# Mutating a nanobody against a DNA polymerase beta domain protein

The target was a region of a DNA polymerase beta domain protein from Geminocystaceae.

Target sequence: MSLINIDKIPQDKLEKICQKWLVKELALFGSILTNKFNENSDIDVLVTFDDSAMWSLFDIVRLKNELKNLFKQEVDLVEKSALSNPFIRYEIINNPQIIYESN

Starting nanobody, numbered sequentially along the chain: EVQVVESGGGLVQPGGSLRLSCAASGFSFSLTYVDLGWYRQAPGNQHERVAIIKSSGSTYYPDSVKGRFTISRDNAKNTGYLQMNSLKSEDTAVYYCATARFDSYGKLFAYWGQGTQVTVSS

All structures and binding outcomes here were computed, and none was tested by experiment.

## Round 1: alanines 98 and 100 to leucine, phenylalanine 102 to histidine

In the nanobody's CDR3 loop, Ala98 touched target Phe58, Ala100 touched target Leu57 and Phe58, and Phe102 lay against target Leu57, Glu79 and Ala82. Mutating all three was predicted to destabilize the complex greatly. No reliable binding pose emerged. The leucines may have crowded the interface, but no single mutation could be blamed.

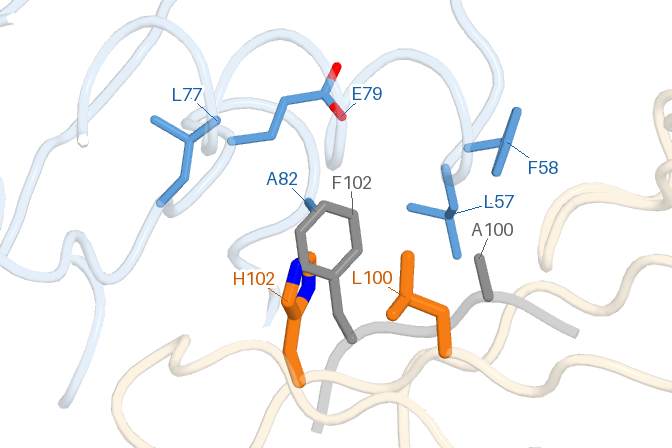
Phenylalanine 102 to histidine and alanine 100 to leucine, with old side chains gray, new ones orange, and target Leu57, Phe58, Glu79 and Ala82 blue. In every panel, a dashed line is a polar contact in that particular model; some don't hold up in repeat predictions, and the text doesn't count them.

## Round 2: glycine 37 to phenylalanine

Gly37 in CDR1 only grazed target Phe58. With phenylalanine there, predicted binding was much weaker. The nanobody could not be placed confidently, suggesting too little room for a ring where glycine had no side chain.

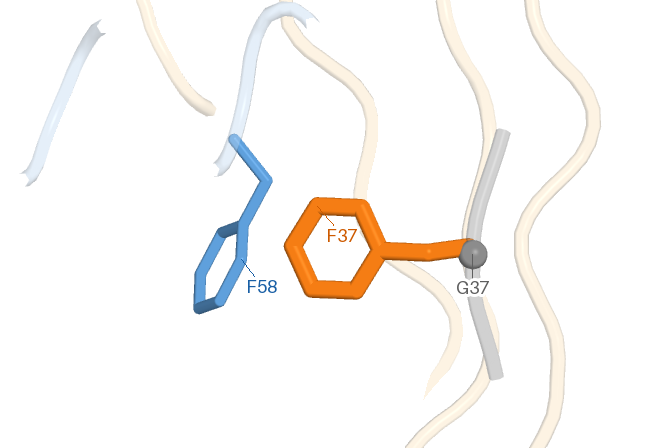
Glycine 37 to phenylalanine, beside target Phe58.

## Round 3: leucine 108 to methionine

Leu108 in CDR3 rested on a hydrophobic patch of target Leu57, Ile60 and Val61. Methionine was predicted to be deleterious. Its contacts were uncertain, but its flexible, unbranched chain may have fitted the patch less snugly.

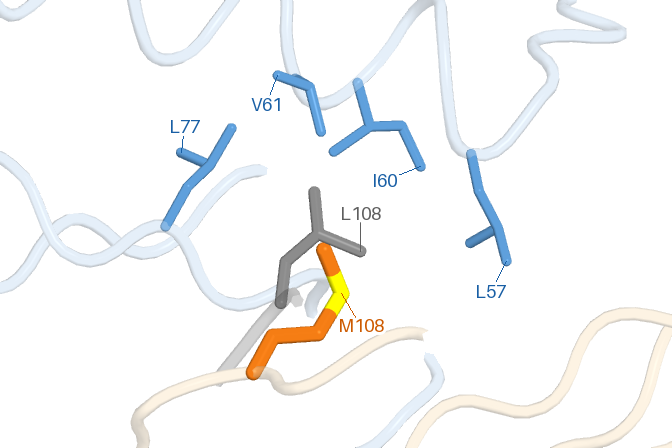
Leucine 108 to methionine, with target Leu57, Ile60, Val61 and Leu77.

## Round 4: aspartate 35 to lysine

Asp35 in CDR1 lay against target Leu57 and hydrogen-bonded to its backbone. Lysine sharply reduced predicted binding. No dependable pose remained. Lysine's longer, positive side chain cannot accept a hydrogen bond, so it probably broke this anchor.

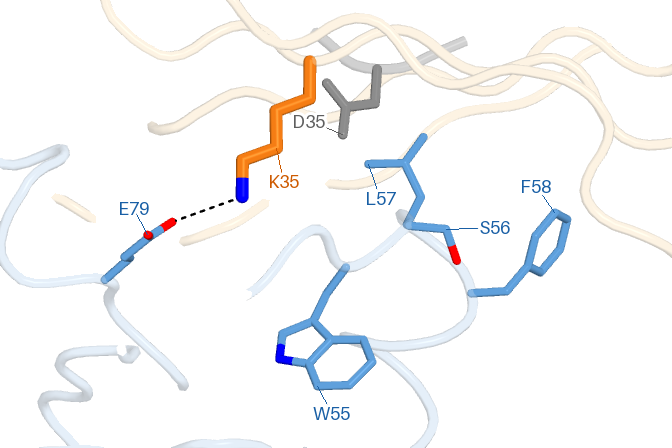
Aspartate 35 to lysine, near target Ser56, Leu57 and Phe58.

## Round 5: alanine 110 to leucine

Ala110 in CDR3 just brushed target Val61. Leucine was predicted to be neutral and was not kept. It reached target Phe58 and Val61, while nanobody Lys54 met target Ser56 and nanobody Lys107 paired with target Asp42. However, nanobody Phe102 left target Glu79 and Ala82, and nanobody Tyr105 left target Ile88. Gains and losses apparently cancelled.

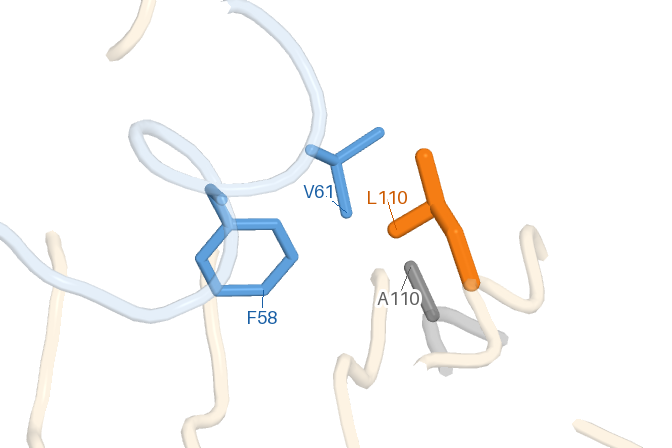
Alanine 110 to leucine, with target Phe58 and Val61.

## Round 6: tyrosine 33 to aspartate, leucine 36 to phenylalanine, glycine 37 to glutamate

In CDR1, Tyr33 leaned on target Leu57, while Leu36 and Gly37 skimmed target Phe58. Predicted binding was weaker with the three mutations. The pose was uncertain. Placing two acids near hydrophobic residues may have been costly, although the effects could not be separated.

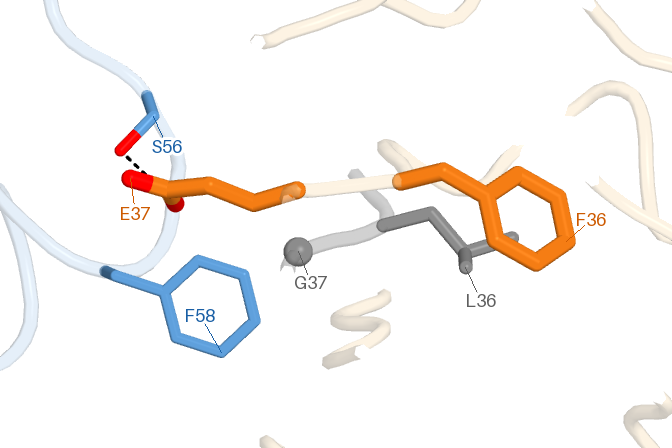
Glycine 37 to glutamate and leucine 36 to phenylalanine, near target Ser56 and Phe58.

## Round 7: threonine 99 to methionine

Thr99 in CDR3 had only marginal contact with target Phe58. Methionine left predicted binding unchanged and was set aside. It hardly engaged Phe58 either, suggesting that this position contributed little. Elsewhere, nanobody Phe102 replaced Tyr105 against target Ile88, and nanobody Ser104 gained a backbone hydrogen bond with target Arg89.

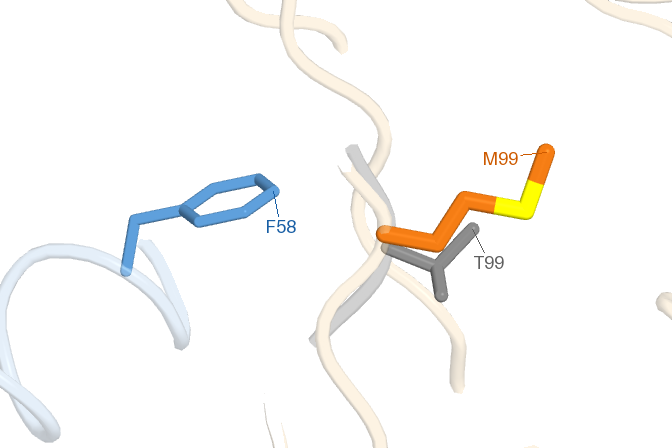
Threonine 99 to methionine, beside target Phe58.

## Round 8: glycine 37 to tyrosine

Nanobody Gly37, at the edge of target Phe58, became tyrosine. This was predicted to be strongly deleterious. As with phenylalanine, no convincing pose was found, again pointing to a lack of space.

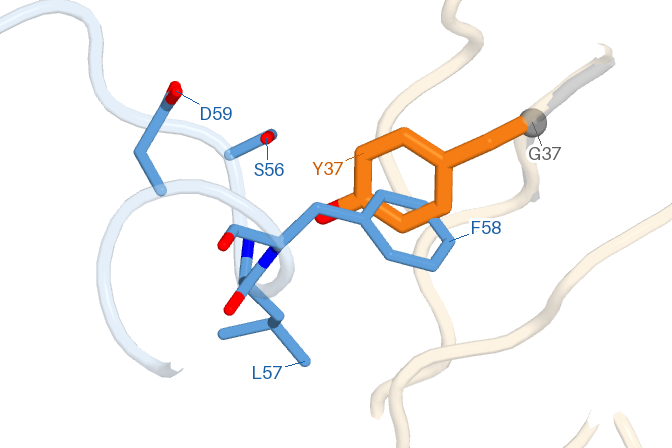
Glycine 37 to tyrosine, laid onto the earlier design's pose, with target Leu57, Phe58 and Asp59.

## Round 9: lysine 54 to tyrosine, alanine 98 to valine, alanine 100 to methionine

Lys54 in CDR2 hydrogen-bonded to the backbone of target Trp55. Both CDR3 alanines touched target Phe58, and Ala100 also met target Leu57. Together, the mutations greatly reduced predicted binding. The new contacts were unresolved. As in round 1, enlarging both alanines was a plausible but unproven cause.

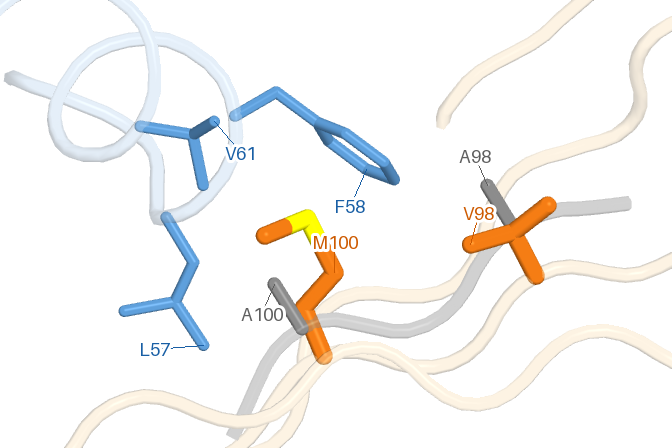
Alanine 100 to methionine and alanine 98 to valine, with target Leu57, Phe58 and Val61.

## Round 10: isoleucine 52 to tyrosine

Ile52 in CDR2 sat against target Phe58. Tyrosine was predicted to destabilize the complex. It gave no trustworthy pose, perhaps because its larger ring could not fit where the compact isoleucine had.

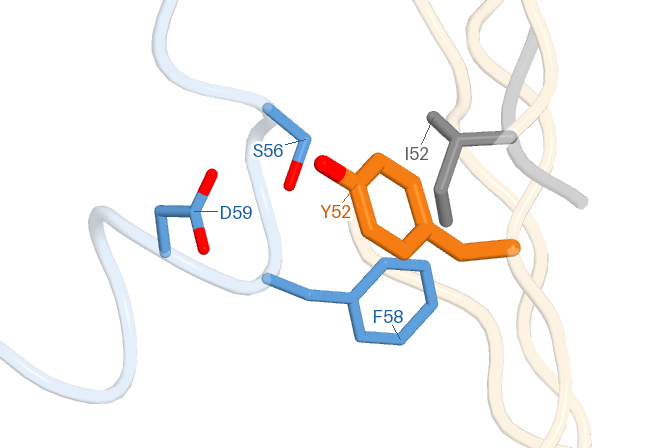
Isoleucine 52 to tyrosine, near target Ser56, Phe58 and Asp59.

## Round 11: lysine 107 to methionine

Lys107 in CDR3 lay alongside target Asp76 and formed a salt bridge with it. With methionine, predicted binding was weaker. The binding mode was unclear, but methionine is similarly slender and uncharged, so losing the charge pair was the likely cost.

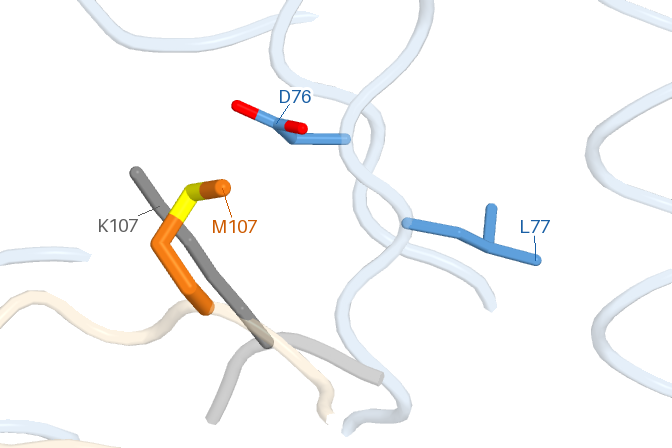
Lysine 107 to methionine, with target Asp76 and Leu77.

## Round 12: alanine 100 to leucine

Nanobody Ala100, nestled against target Leu57 and Phe58, was now mutated alone. Leucine was predicted to be deleterious. The pose was again unreliable, supporting the idea that extra bulk here had contributed to the losses in rounds 1 and 9.

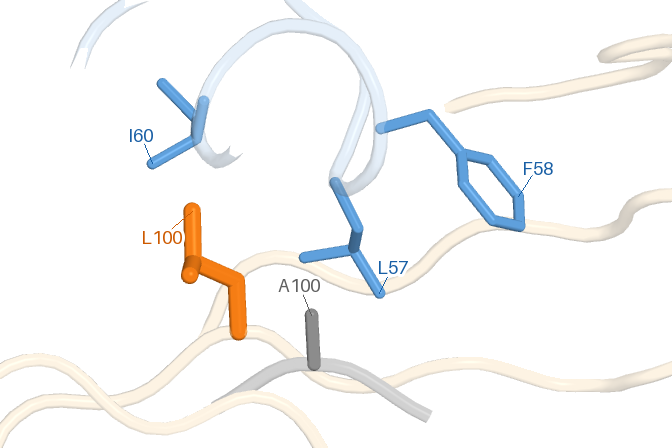
Alanine 100 to leucine, with target Leu57, Phe58 and Ile60.

## Round 13: lysine 107 to leucine

Leucine replaced nanobody Lys107, the salt-bridge partner of target Asp76. Predicted binding was reduced. No firm contacts could be assigned, but the matching results for two hydrophobic replacements suggested that the positive charge mattered.

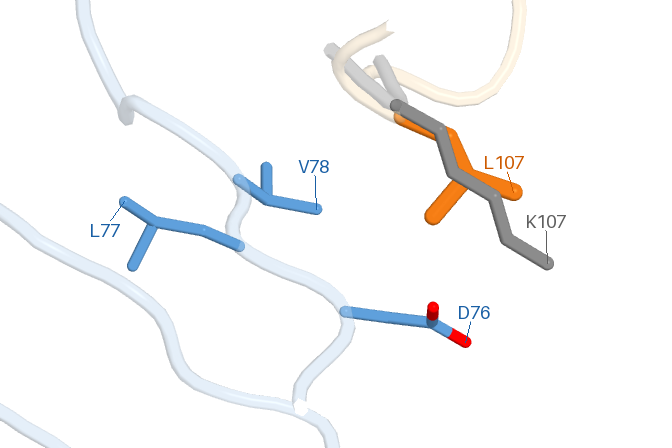
Lysine 107 to leucine, with target Asp76, Leu77 and Val78.

## Round 14: alanine 110 to aspartate

Aspartate replaced nanobody Ala110, which had scarcely reached target Val61. Predicted binding improved, and this variant replaced the starting nanobody as the best design so far. Asp110 settled against Val61, and nanobody Lys54 against target Ser56. Unlike leucine, aspartate added contact without displacing other CDR3 residues from their partners, which may explain the difference.

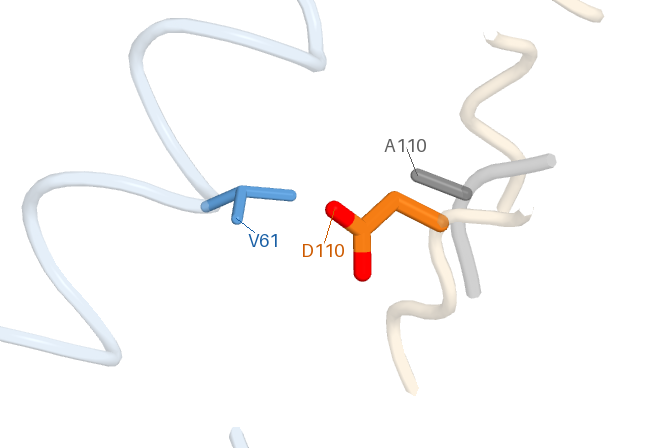
Alanine 110 to aspartate, beside target Val61.

## Round 15: leucine 108 to methionine, alongside Asp110

In the best design so far, Leu108 touched target Ile60 and Val61 and shared a backbone hydrogen bond with target Leu77. Methionine was predicted to destabilize this complex severely. As in round 3, no clear pose emerged, and the patch seemed to prefer leucine's branched shape.

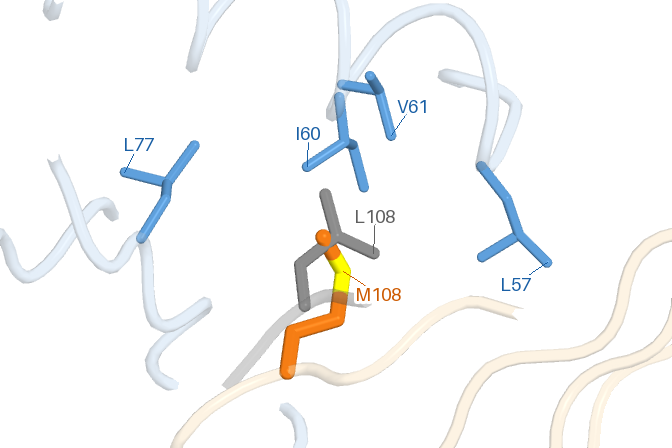
Leucine 108 to methionine, near target Leu57, Ile60, Val61 and Leu77.

## Round 16: lysine 54 to glutamine

Nanobody Lys54, now resting on target Ser56, became glutamine. The mutation was predicted to be beneficial and was carried forward with Asp110. Gln54 only grazed target Trp55 and Ser56, which did not explain the gain. The effect may have been indirect, since nanobody Lys107 acquired a salt bridge with target Asp44.

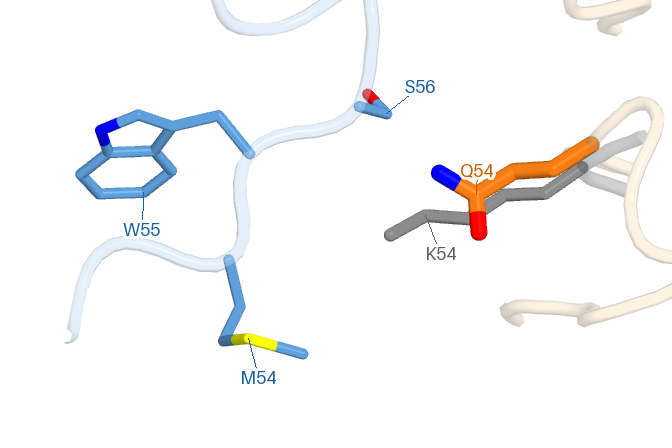
Lysine 54 to glutamine, with target Met54, Trp55 and Ser56.

## Round 17: arginine 101 to phenylalanine, phenylalanine 102 to tyrosine, phenylalanine 109 to leucine

In CDR3, Arg101 brushed target Leu57, Phe102 covered target Leu57, Glu79 and Ala82, and Phe109 had no consistent target contact. Predicted binding was stronger with these mutations, and all three were kept.

Tyr102 preserved the ring's contacts and added a hydrogen bond to target Glu79, while Phe101 and Leu109 stayed peripheral. Nanobody Leu108 regained target Leu57, and nanobody Asp110 formed a salt bridge with target Lys64. The nanobody lost Tyr33's contact with target Leu57, Lys107's bridge to target Asp44 and Leu108's backbone hydrogen bond to target Lys64. The tyrosine hydroxyl plausibly helped, but it was never tested alone.

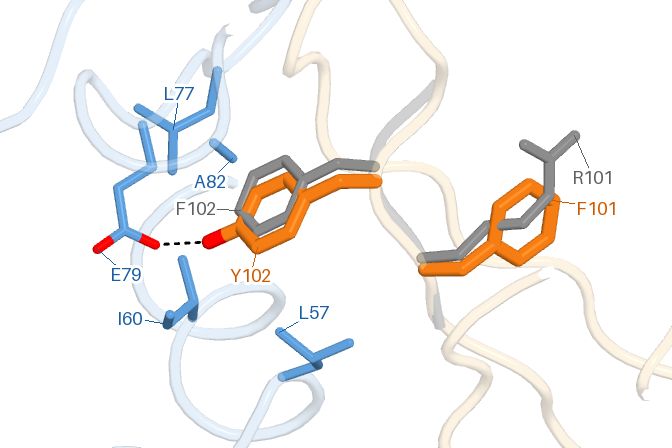
Phenylalanine 102 to tyrosine and arginine 101 to phenylalanine, with target Leu57, Glu79 and Ala82.

## Round 18: glutamine 54 to tyrosine

Nanobody Gln54 lightly touched target Ser56. Tyrosine was predicted to be neutral, so glutamine stayed. The ring made fuller contact with Ser56, but covering this small polar residue apparently offered little.

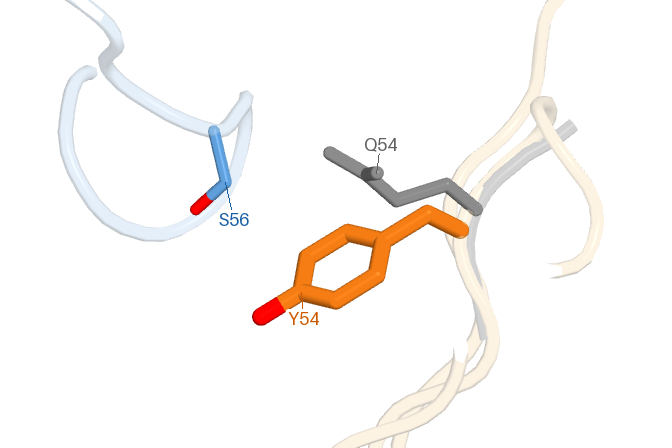
Glutamine 54 to tyrosine, beside target Ser56.

## The resulting nanobody

The best design overall came from round 17: EVQVVESGGGLVQPGGSLRLSCAASGFSFSLTYVDLGWYRQAPGNQHERVAIIQSSGSTYYPDSVKGRFTISRDNAKNTGYLQMNSLKSEDTAVYYCATAFYDSYGKLLDYWGQGTQVTVSS

It combined lysine 54 to glutamine, arginine 101 to phenylalanine, phenylalanine 102 to tyrosine, phenylalanine 109 to leucine and alanine 110 to aspartate. Its predicted binding was much stronger than that of the starting nanobody, and its interface was modelled with moderate confidence.

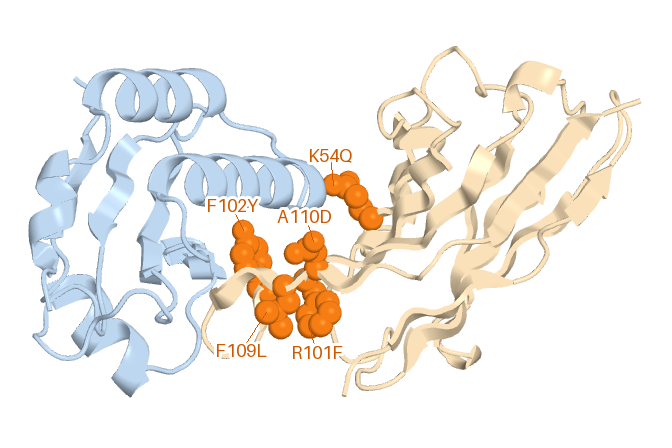
The whole final complex, with the target pale blue, the nanobody pale orange and the mutated side chains as orange spheres.

## What this target wants from a binder

The predictions favored a close fit around target Leu57 and Phe58. On the nanobody, this meant a hydrogen-bond acceptor at Asp35, a compact hydrophobic side chain at Ile52, and small residues at Gly37, Ala100 and possibly Ala98. Branched Leu108 suited the patch formed by target Leu57, Ile60 and Val61.

Around this core, the favored design matched the target's charges: nanobody Lys107 paired with target Asp76, Asp110 with target Lys64, and the untested Arg49 with target Asp59. Nanobody Tyr102 offered target Glu79 both a ring and a hydrogen bond, while the backbones of nanobody Gly106 and Leu108 bonded to the target strand at Glu79 and Leu77. At nanobody position 54, an uncharged residue sufficed.

The predictions argued against adding bulk at nanobody positions 37, 52 and 100, putting lysine at 35, making 107 hydrophobic, or exchanging Leu108 for methionine.